# Reshaping a helical minibinder against a Mor domain protein

A leucine on one of the target's helices sits ringed by side chains from both helices of the starting binder. The target is a Mor transcription activator domain-containing protein from Pasteurellaceae, and its partner is a 63-residue minibinder. All structures and binding outcomes here are computed, not measured.

Target sequence: MASKRAKDDLNAFVKGVHKAVSTATKEKLKGEALSARIIELIYEDIGGLVIYVPRGFREHTTARNQLIIEQYNGQNVKELAHMFGLSEQWIYKILSTALEKKRQEEETEDETN

Starting binder: SELERIKRFAREQIQLLLYIADEVAKDDSEESRIAYRHLFSAARRLLFLLREIEEEEAEEAAQ

Computed backbone of the complex, before any changes:
Amino acid sequence: MASKRAKDDLNAFVKGVHKAVSTATKEKLKGEALSARIIELIYEDIGGLVIYVPRGFREHTTARNQLIIEQYNGQNVKELAHMFGLSEQWIYKILSTALEKKRQEEETEDETN
Amino acid sequence: SELERIKRFAREQIQLLLYIADEVAKDDSEESRIAYRHLFSAARRLLFLLREIEEEEAEEAAQ
């Protein structure tokens, strides 16, 4: 059943990744030239797409680790390893490190929403 | 298969979107914070859809 047309082509590639992050945040750019103009408005121009894979990319992805931690439910390490293309050992490492950081962050309570 | 291609695409885009989120977060500006939330939310959505696809495949394989 093509899983409902692969979930409507992954919800129309998450609506053009929120319309290439509101057209690169109205082009006032910023961090890493608003990440290479949100990678050329999410791949709009094939000829303009050059993505570096920085050394340590997989190990230093803070946002990736944050999503993994968010999705962890106590029993789904195998699923997370599968979804993120990491070993279970790596997932445990991320969780272990995150538990320590989370404990420290709770001690310094964030007063900004 | 076509479904496997979409699943691989989803996994790759999740990683890329989260990488972009880290890149925009190198700057502490309102634009960067907005972009981060969009990118993280999109990655979360892809993961949810991927999970649903995987679950539906598992159900079909069990019939």

Each mutant makes its replacements in the binder, working from the best design so far.

## Mutant 1

Per the model, arginine 11 to glutamine with leucine 49 to methionine probably leaves recognition intact, so neither is kept. Gln11 trades packing on target Met83 for hydrogen bonds to the backbone of His82 and Met83. Met49 covers the same patch as leucine.

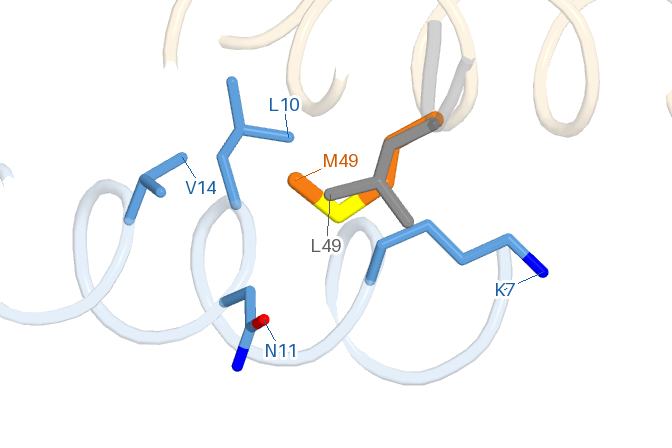
Leucine 49 to methionine (old side chain gray, new orange), with target Lys7, Leu10, Asn11 and Val14 in blue. Dashes in these pictures mark polar contacts in a single prediction; the discussion ignores those that don't recur across predictions.

## Mutant 2

The variant with lysine 26 to histidine and arginine 51 to glutamine should bind about as well as the starting design, which stays. Salt bridges to target Glu32 and Glu79 go, leaving a hydrogen bond and packing respectively, so these charge pairs look dispensable.

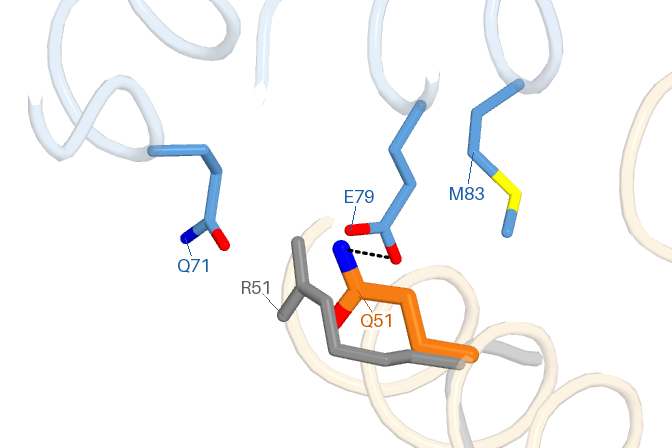
Arginine 51 to glutamine, near target Gln71, Glu79 and Met83.

## Mutant 3

Carrying serine 29 to threonine and alanine 43 to glycine, the binder is predicted to match the starting design, and both are set aside. Its loop loses contact with target Lys30, while position 43 only grazes target Leu67 either way.

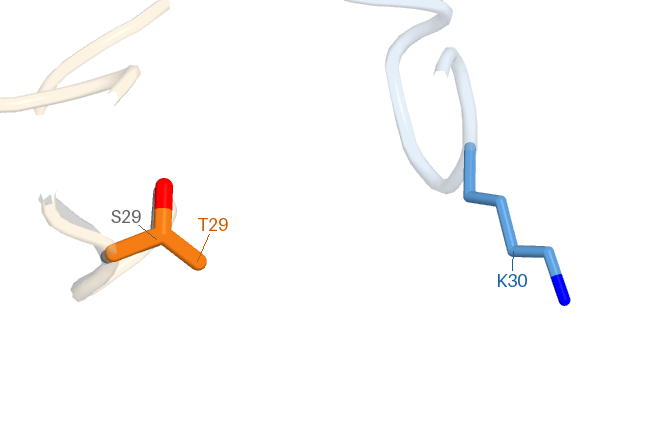
Serine 29 to threonine, with target Lys30.

## Mutant 4

For aspartate 22 to tyrosine, serine 32 to tyrosine and leucine 46 to methionine, predicted binding worsens. Asp22 hydrogen-bonds to the backbone of target Thr62 and Ala63, at a helix start, where a carboxylate is well suited. Tyrosine loses these bonds, perhaps outweighing new packing by Tyr32 on target Leu34 and Met46 on target Phe13.

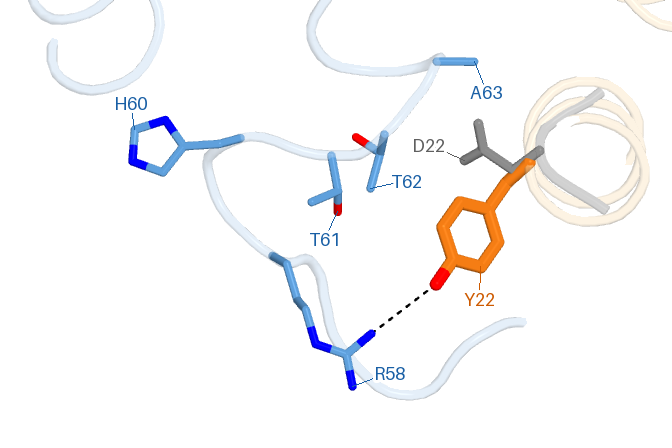
Aspartate 22 to tyrosine, near target Thr61, Thr62 and Ala63.

## Mutant 5

In the model, leucine 16 to phenylalanine with phenylalanine 40 to arginine probably leaves recognition unchanged, and the starting design stands. Phe16 reaches beyond target Tyr43 to Ile39 and Tyr52. Arg40 exchanges packing on target Ala63 and Leu67 for a hydrogen bond to Gln66 and a salt bridge to Glu70. Gains and losses may cancel.

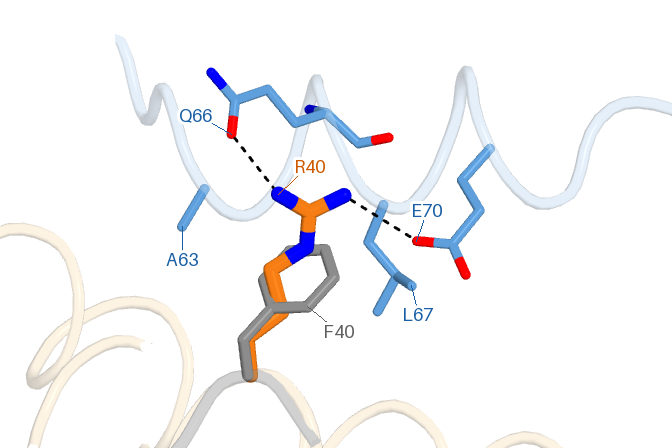
Phenylalanine 40 to arginine, with target Ala63, Gln66, Leu67 and Glu70.

## Mutant 6

The variant with serine 32 to asparagine and arginine 45 to glutamate should bind more tightly, and becomes the best design so far. The contacts do not explain why: Asn32 only brushes target Glu32, and Glu45 gives up arginine's hydrogen bond to target Asn11 and packing on Val14.

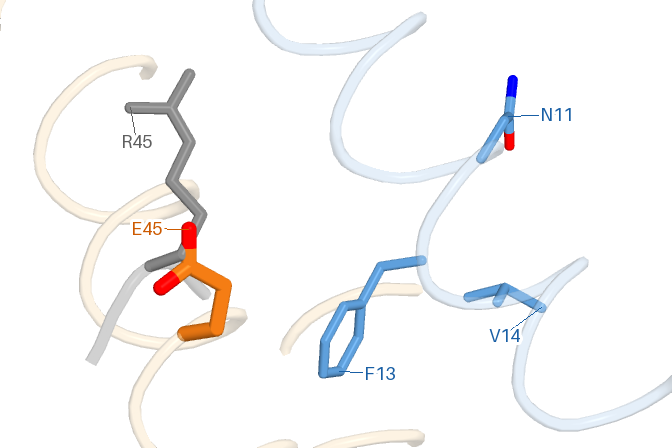
Arginine 45 to glutamate, with target Asn11, Phe13 and Val14.

## Mutant 7

With arginine 8 to glutamate, asparagine 32 to serine and glutamate 45 to arginine, the binder is predicted to underperform the best design so far. Yet Arg45 recovers its contacts, Ser32 bonds to the backbone of target Gly31, and position 8 stays off the interface. The result echoes the previous mutant, though Glu8 could contribute.

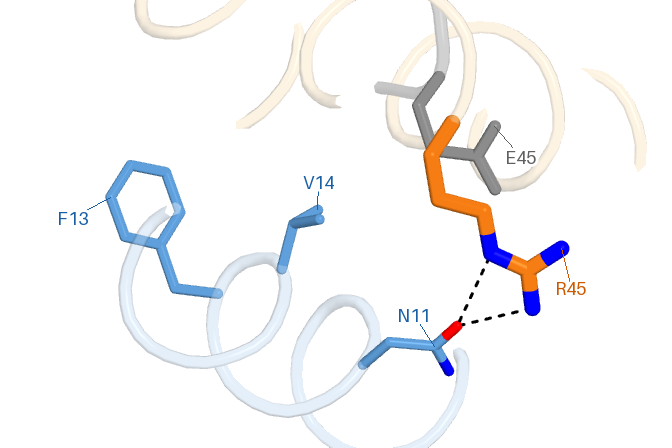
Glutamate 45 to arginine, with target Asn11, Phe13 and Val14.

## Mutant 8

For glutamate 2 to phenylalanine and alanine 21 to isoleucine, computed binding worsens sharply. Phe2 gains packing near the target's amino terminus and Ile21 presses on target Ala63, but binder Asp22 loses its bond to that alanine and binder Leu18 leaves target Leu67. Bulk at 21 may crowd its neighbours.

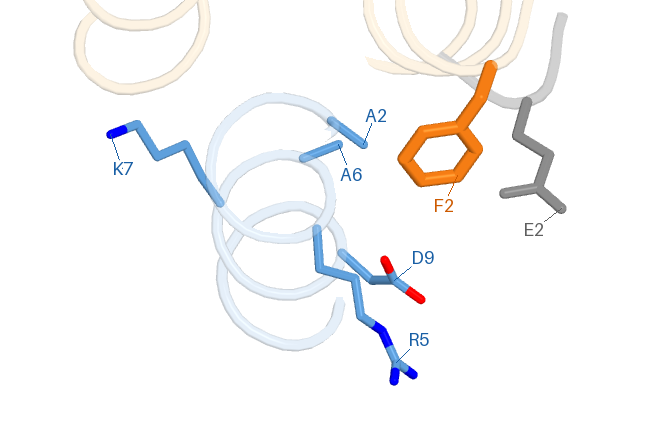
Glutamate 2 to phenylalanine, near target Ala2, Arg5 and Ala6.

## Mutant 9

Per the model, isoleucine 34 to serine, arginine 44 to tryptophan and glutamate 60 to valine probably impair recognition severely. Trp44 still meets target Leu67 but cannot form arginine's salt bridge with Glu70, and the binder shifts. That lost bridge is a plausible cause, since positions 34 and 60 hardly engage the target.

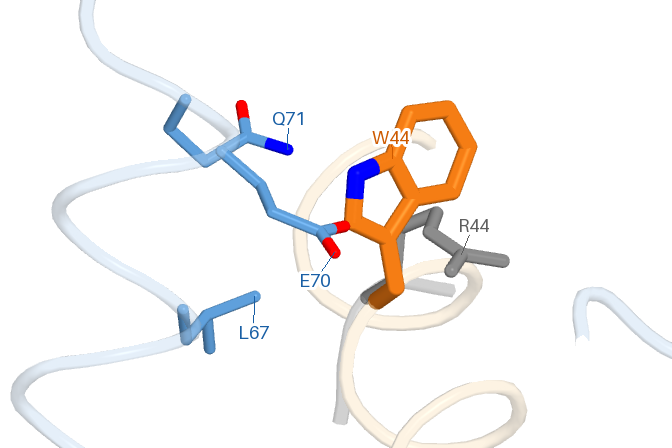
Arginine 44 to tryptophan, beside target Leu67, Glu70 and Gln71.

## Mutant 10

The variant with glutamine 15 to asparagine, leucine 16 to glutamine and phenylalanine 40 to tyrosine should bind more tightly, and all three carry forward. Tyr40 keeps the ring's packing while adding hydrogen bonds to target Glu70 and the Leu67 backbone. Asn15 bonds to the backbone of target Phe84, which glutamine only skimmed, and Gln16 edges toward target Tyr43. The credit cannot be divided.

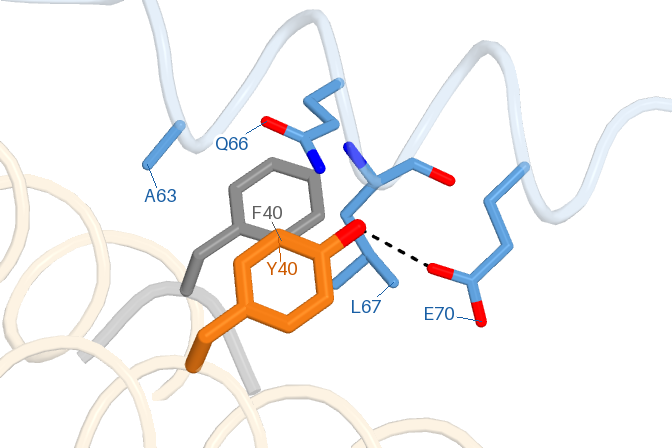
Phenylalanine 40 to tyrosine, with target Ala63, Gln66, Leu67 and Glu70.

## Mutant 11

Carrying phenylalanine 9 to leucine, valine 24 to asparagine and glutamate 57 to glutamine, the binder is predicted to outperform the best design so far, and replaces it. Position 9 moves from target Leu10 and Phe13 to Val14 and His18. Asn24 turns a glancing contact with target Ser35 into a hydrogen bond, and position 57 remains unengaged. The whole binder reseats, so the gain may be widely distributed.

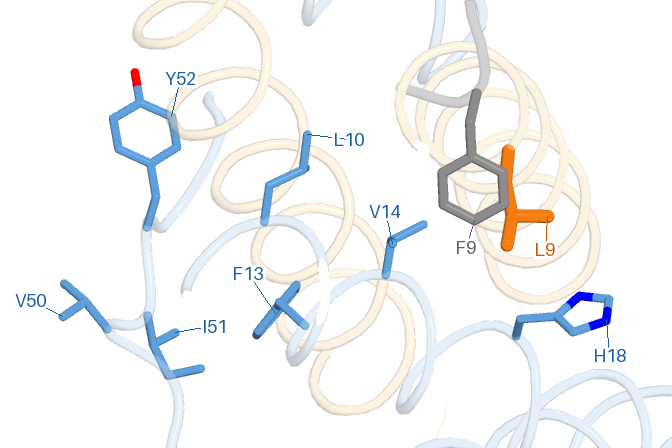
Phenylalanine 9 to leucine, with target Leu10, Phe13, Val14 and His18.

## Mutant 12

For aspartate 28 to glutamate, leucine 47 to isoleucine and glutamate 54 to glycine, modelled binding worsens. Ile47 retains leucine's partners, but Glu28 comes off target Arg58 and Gly54 loses the hydrogen bond to target His82. Glycine may also loosen the helix.

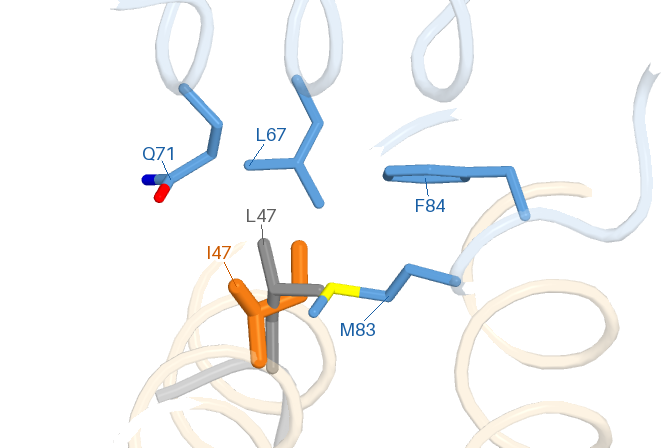
Leucine 47 to isoleucine, among target Leu67, Gln71, Met83 and Phe84.

## Mutant 13

In the model, alanine 10 to tryptophan, leucine 18 to lysine and tyrosine 40 to leucine probably impair recognition greatly. The binder cannot be placed reliably, so its new contacts are unknown. Tryptophan may not fit where alanine meets target Val14, lysine would bring charge against target Leu67, and leucine lacks tyrosine's bonding hydroxyl.

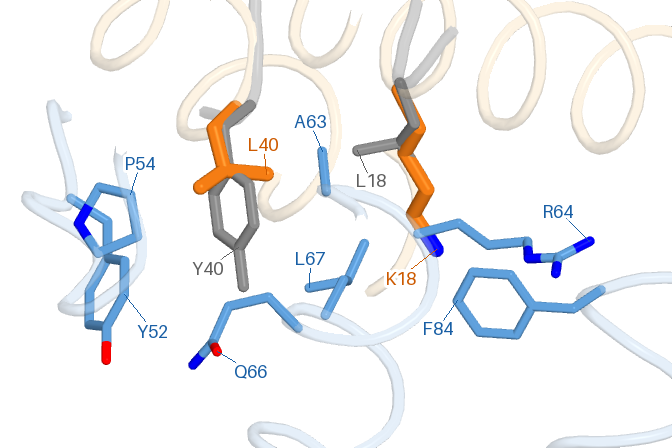
Tyrosine 40 to leucine and leucine 18 to lysine, overlaid on the earlier pose near target Ala63, Arg64 and Leu67.

## Mutant 14

The variant with aspartate 27 to serine, leucine 39 to valine and glutamate 45 to lysine should bind less tightly. Ser27 loses only faint contacts, Val39 still meets target Ser35 and Ile39, and Lys45 adds target Leu49 to Phe13. The cost may be indirect, as binder Tyr36 and Tyr40 both leave target Pro54.

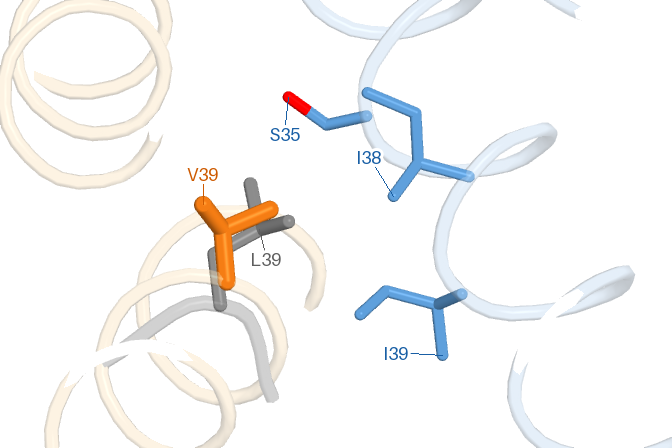
Leucine 39 to valine, beside target Ser35, Ile38 and Ile39.

## Mutant 15

With asparagine 24 to valine, asparagine 32 to serine and phenylalanine 48 to isoleucine, the binder is expected to underperform the best design so far. Val24 rests on target Leu34 and Ser35, but the asparagines' hydrogen bonds to target Ser35 and Glu32 vanish and the pose moves. These losses likely matter more than position 48's slight contact with target Gln71.

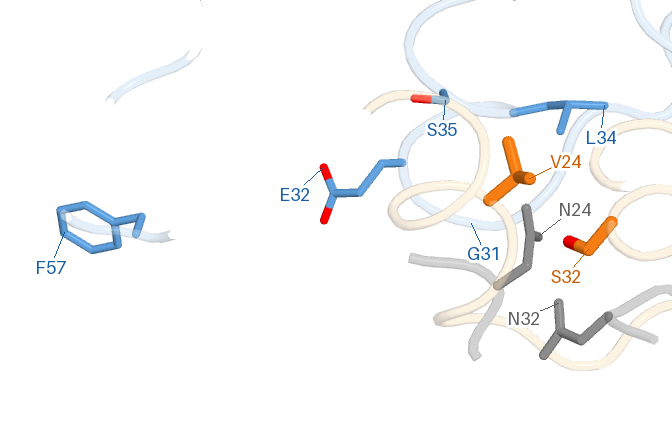
Asparagine 24 to valine and asparagine 32 to serine, with target Glu32, Leu34, Ser35 and Phe57.

## Mutant 16

For leucine 17 to valine, aspartate 22 to glutamate and glutamate 52 to tyrosine, predicted binding is far worse, and no trustworthy complex emerges. Valine may fall short of target Val17, and glutamate may be too long for aspartate's bond to the target's Ala63 backbone. An effect from position 52, previously against target Ala6, cannot be excluded.

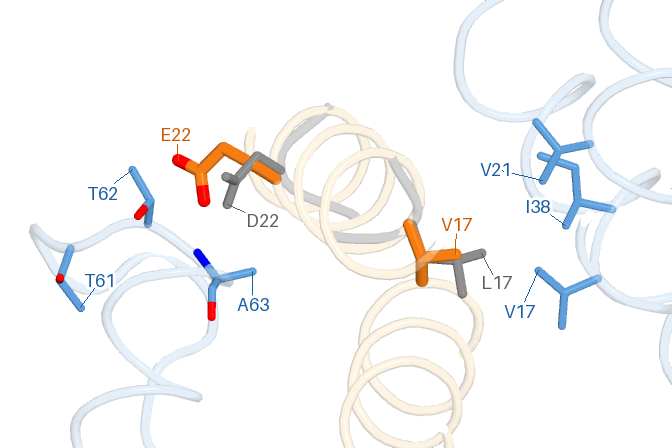
Aspartate 22 to glutamate and leucine 17 to valine, overlaid on the earlier pose near target Val17, Thr62 and Ala63.

## The final design and what the target favors

The overall best is mutant 11, predicted to bind far better than the starting design. It accumulates Leu9, Asn15, Gln16, Asn24, Asn32, Tyr40, Glu45 and Gln57.

Final binder: SELERIKRLAREQINQLLYIADENAKDDSEENRIAYRHLYSAARELLFLLREIEEEQAEEAAQ

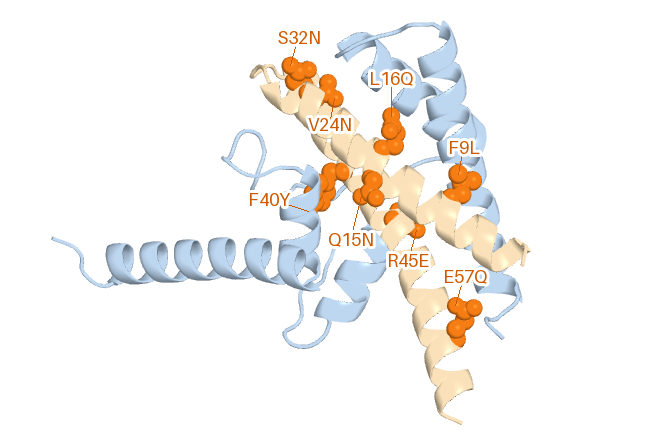
The final complex, with the target pale blue, the binder pale orange and side chains differing from the start as orange spheres.

The predictions favor nonpolar side chains against two target surfaces. Binder Leu9, Ala10, Leu17, Leu46 and Leu49 cover the helix bearing target Phe13, Val14 and Val17, while binder Leu18, Leu47 and Leu50 cover the patch formed by target Leu67, Met83 and Phe84.

Around these, they favor well-placed polar groups: aspartate at 22 for the target's Ala63 backbone, tyrosine at 40 and arginine at 44 for its Leu67 and Glu70, and asparagines at 24 and 32 for its Ser35 and Glu32.

They argue against bulk at binder positions 10 and 21, charge at 18, shorter side chains at 17 and 39, glycine at 54, and replacing Asp22 or Arg44. Since every mutant combines replacements, each preference remains an inference.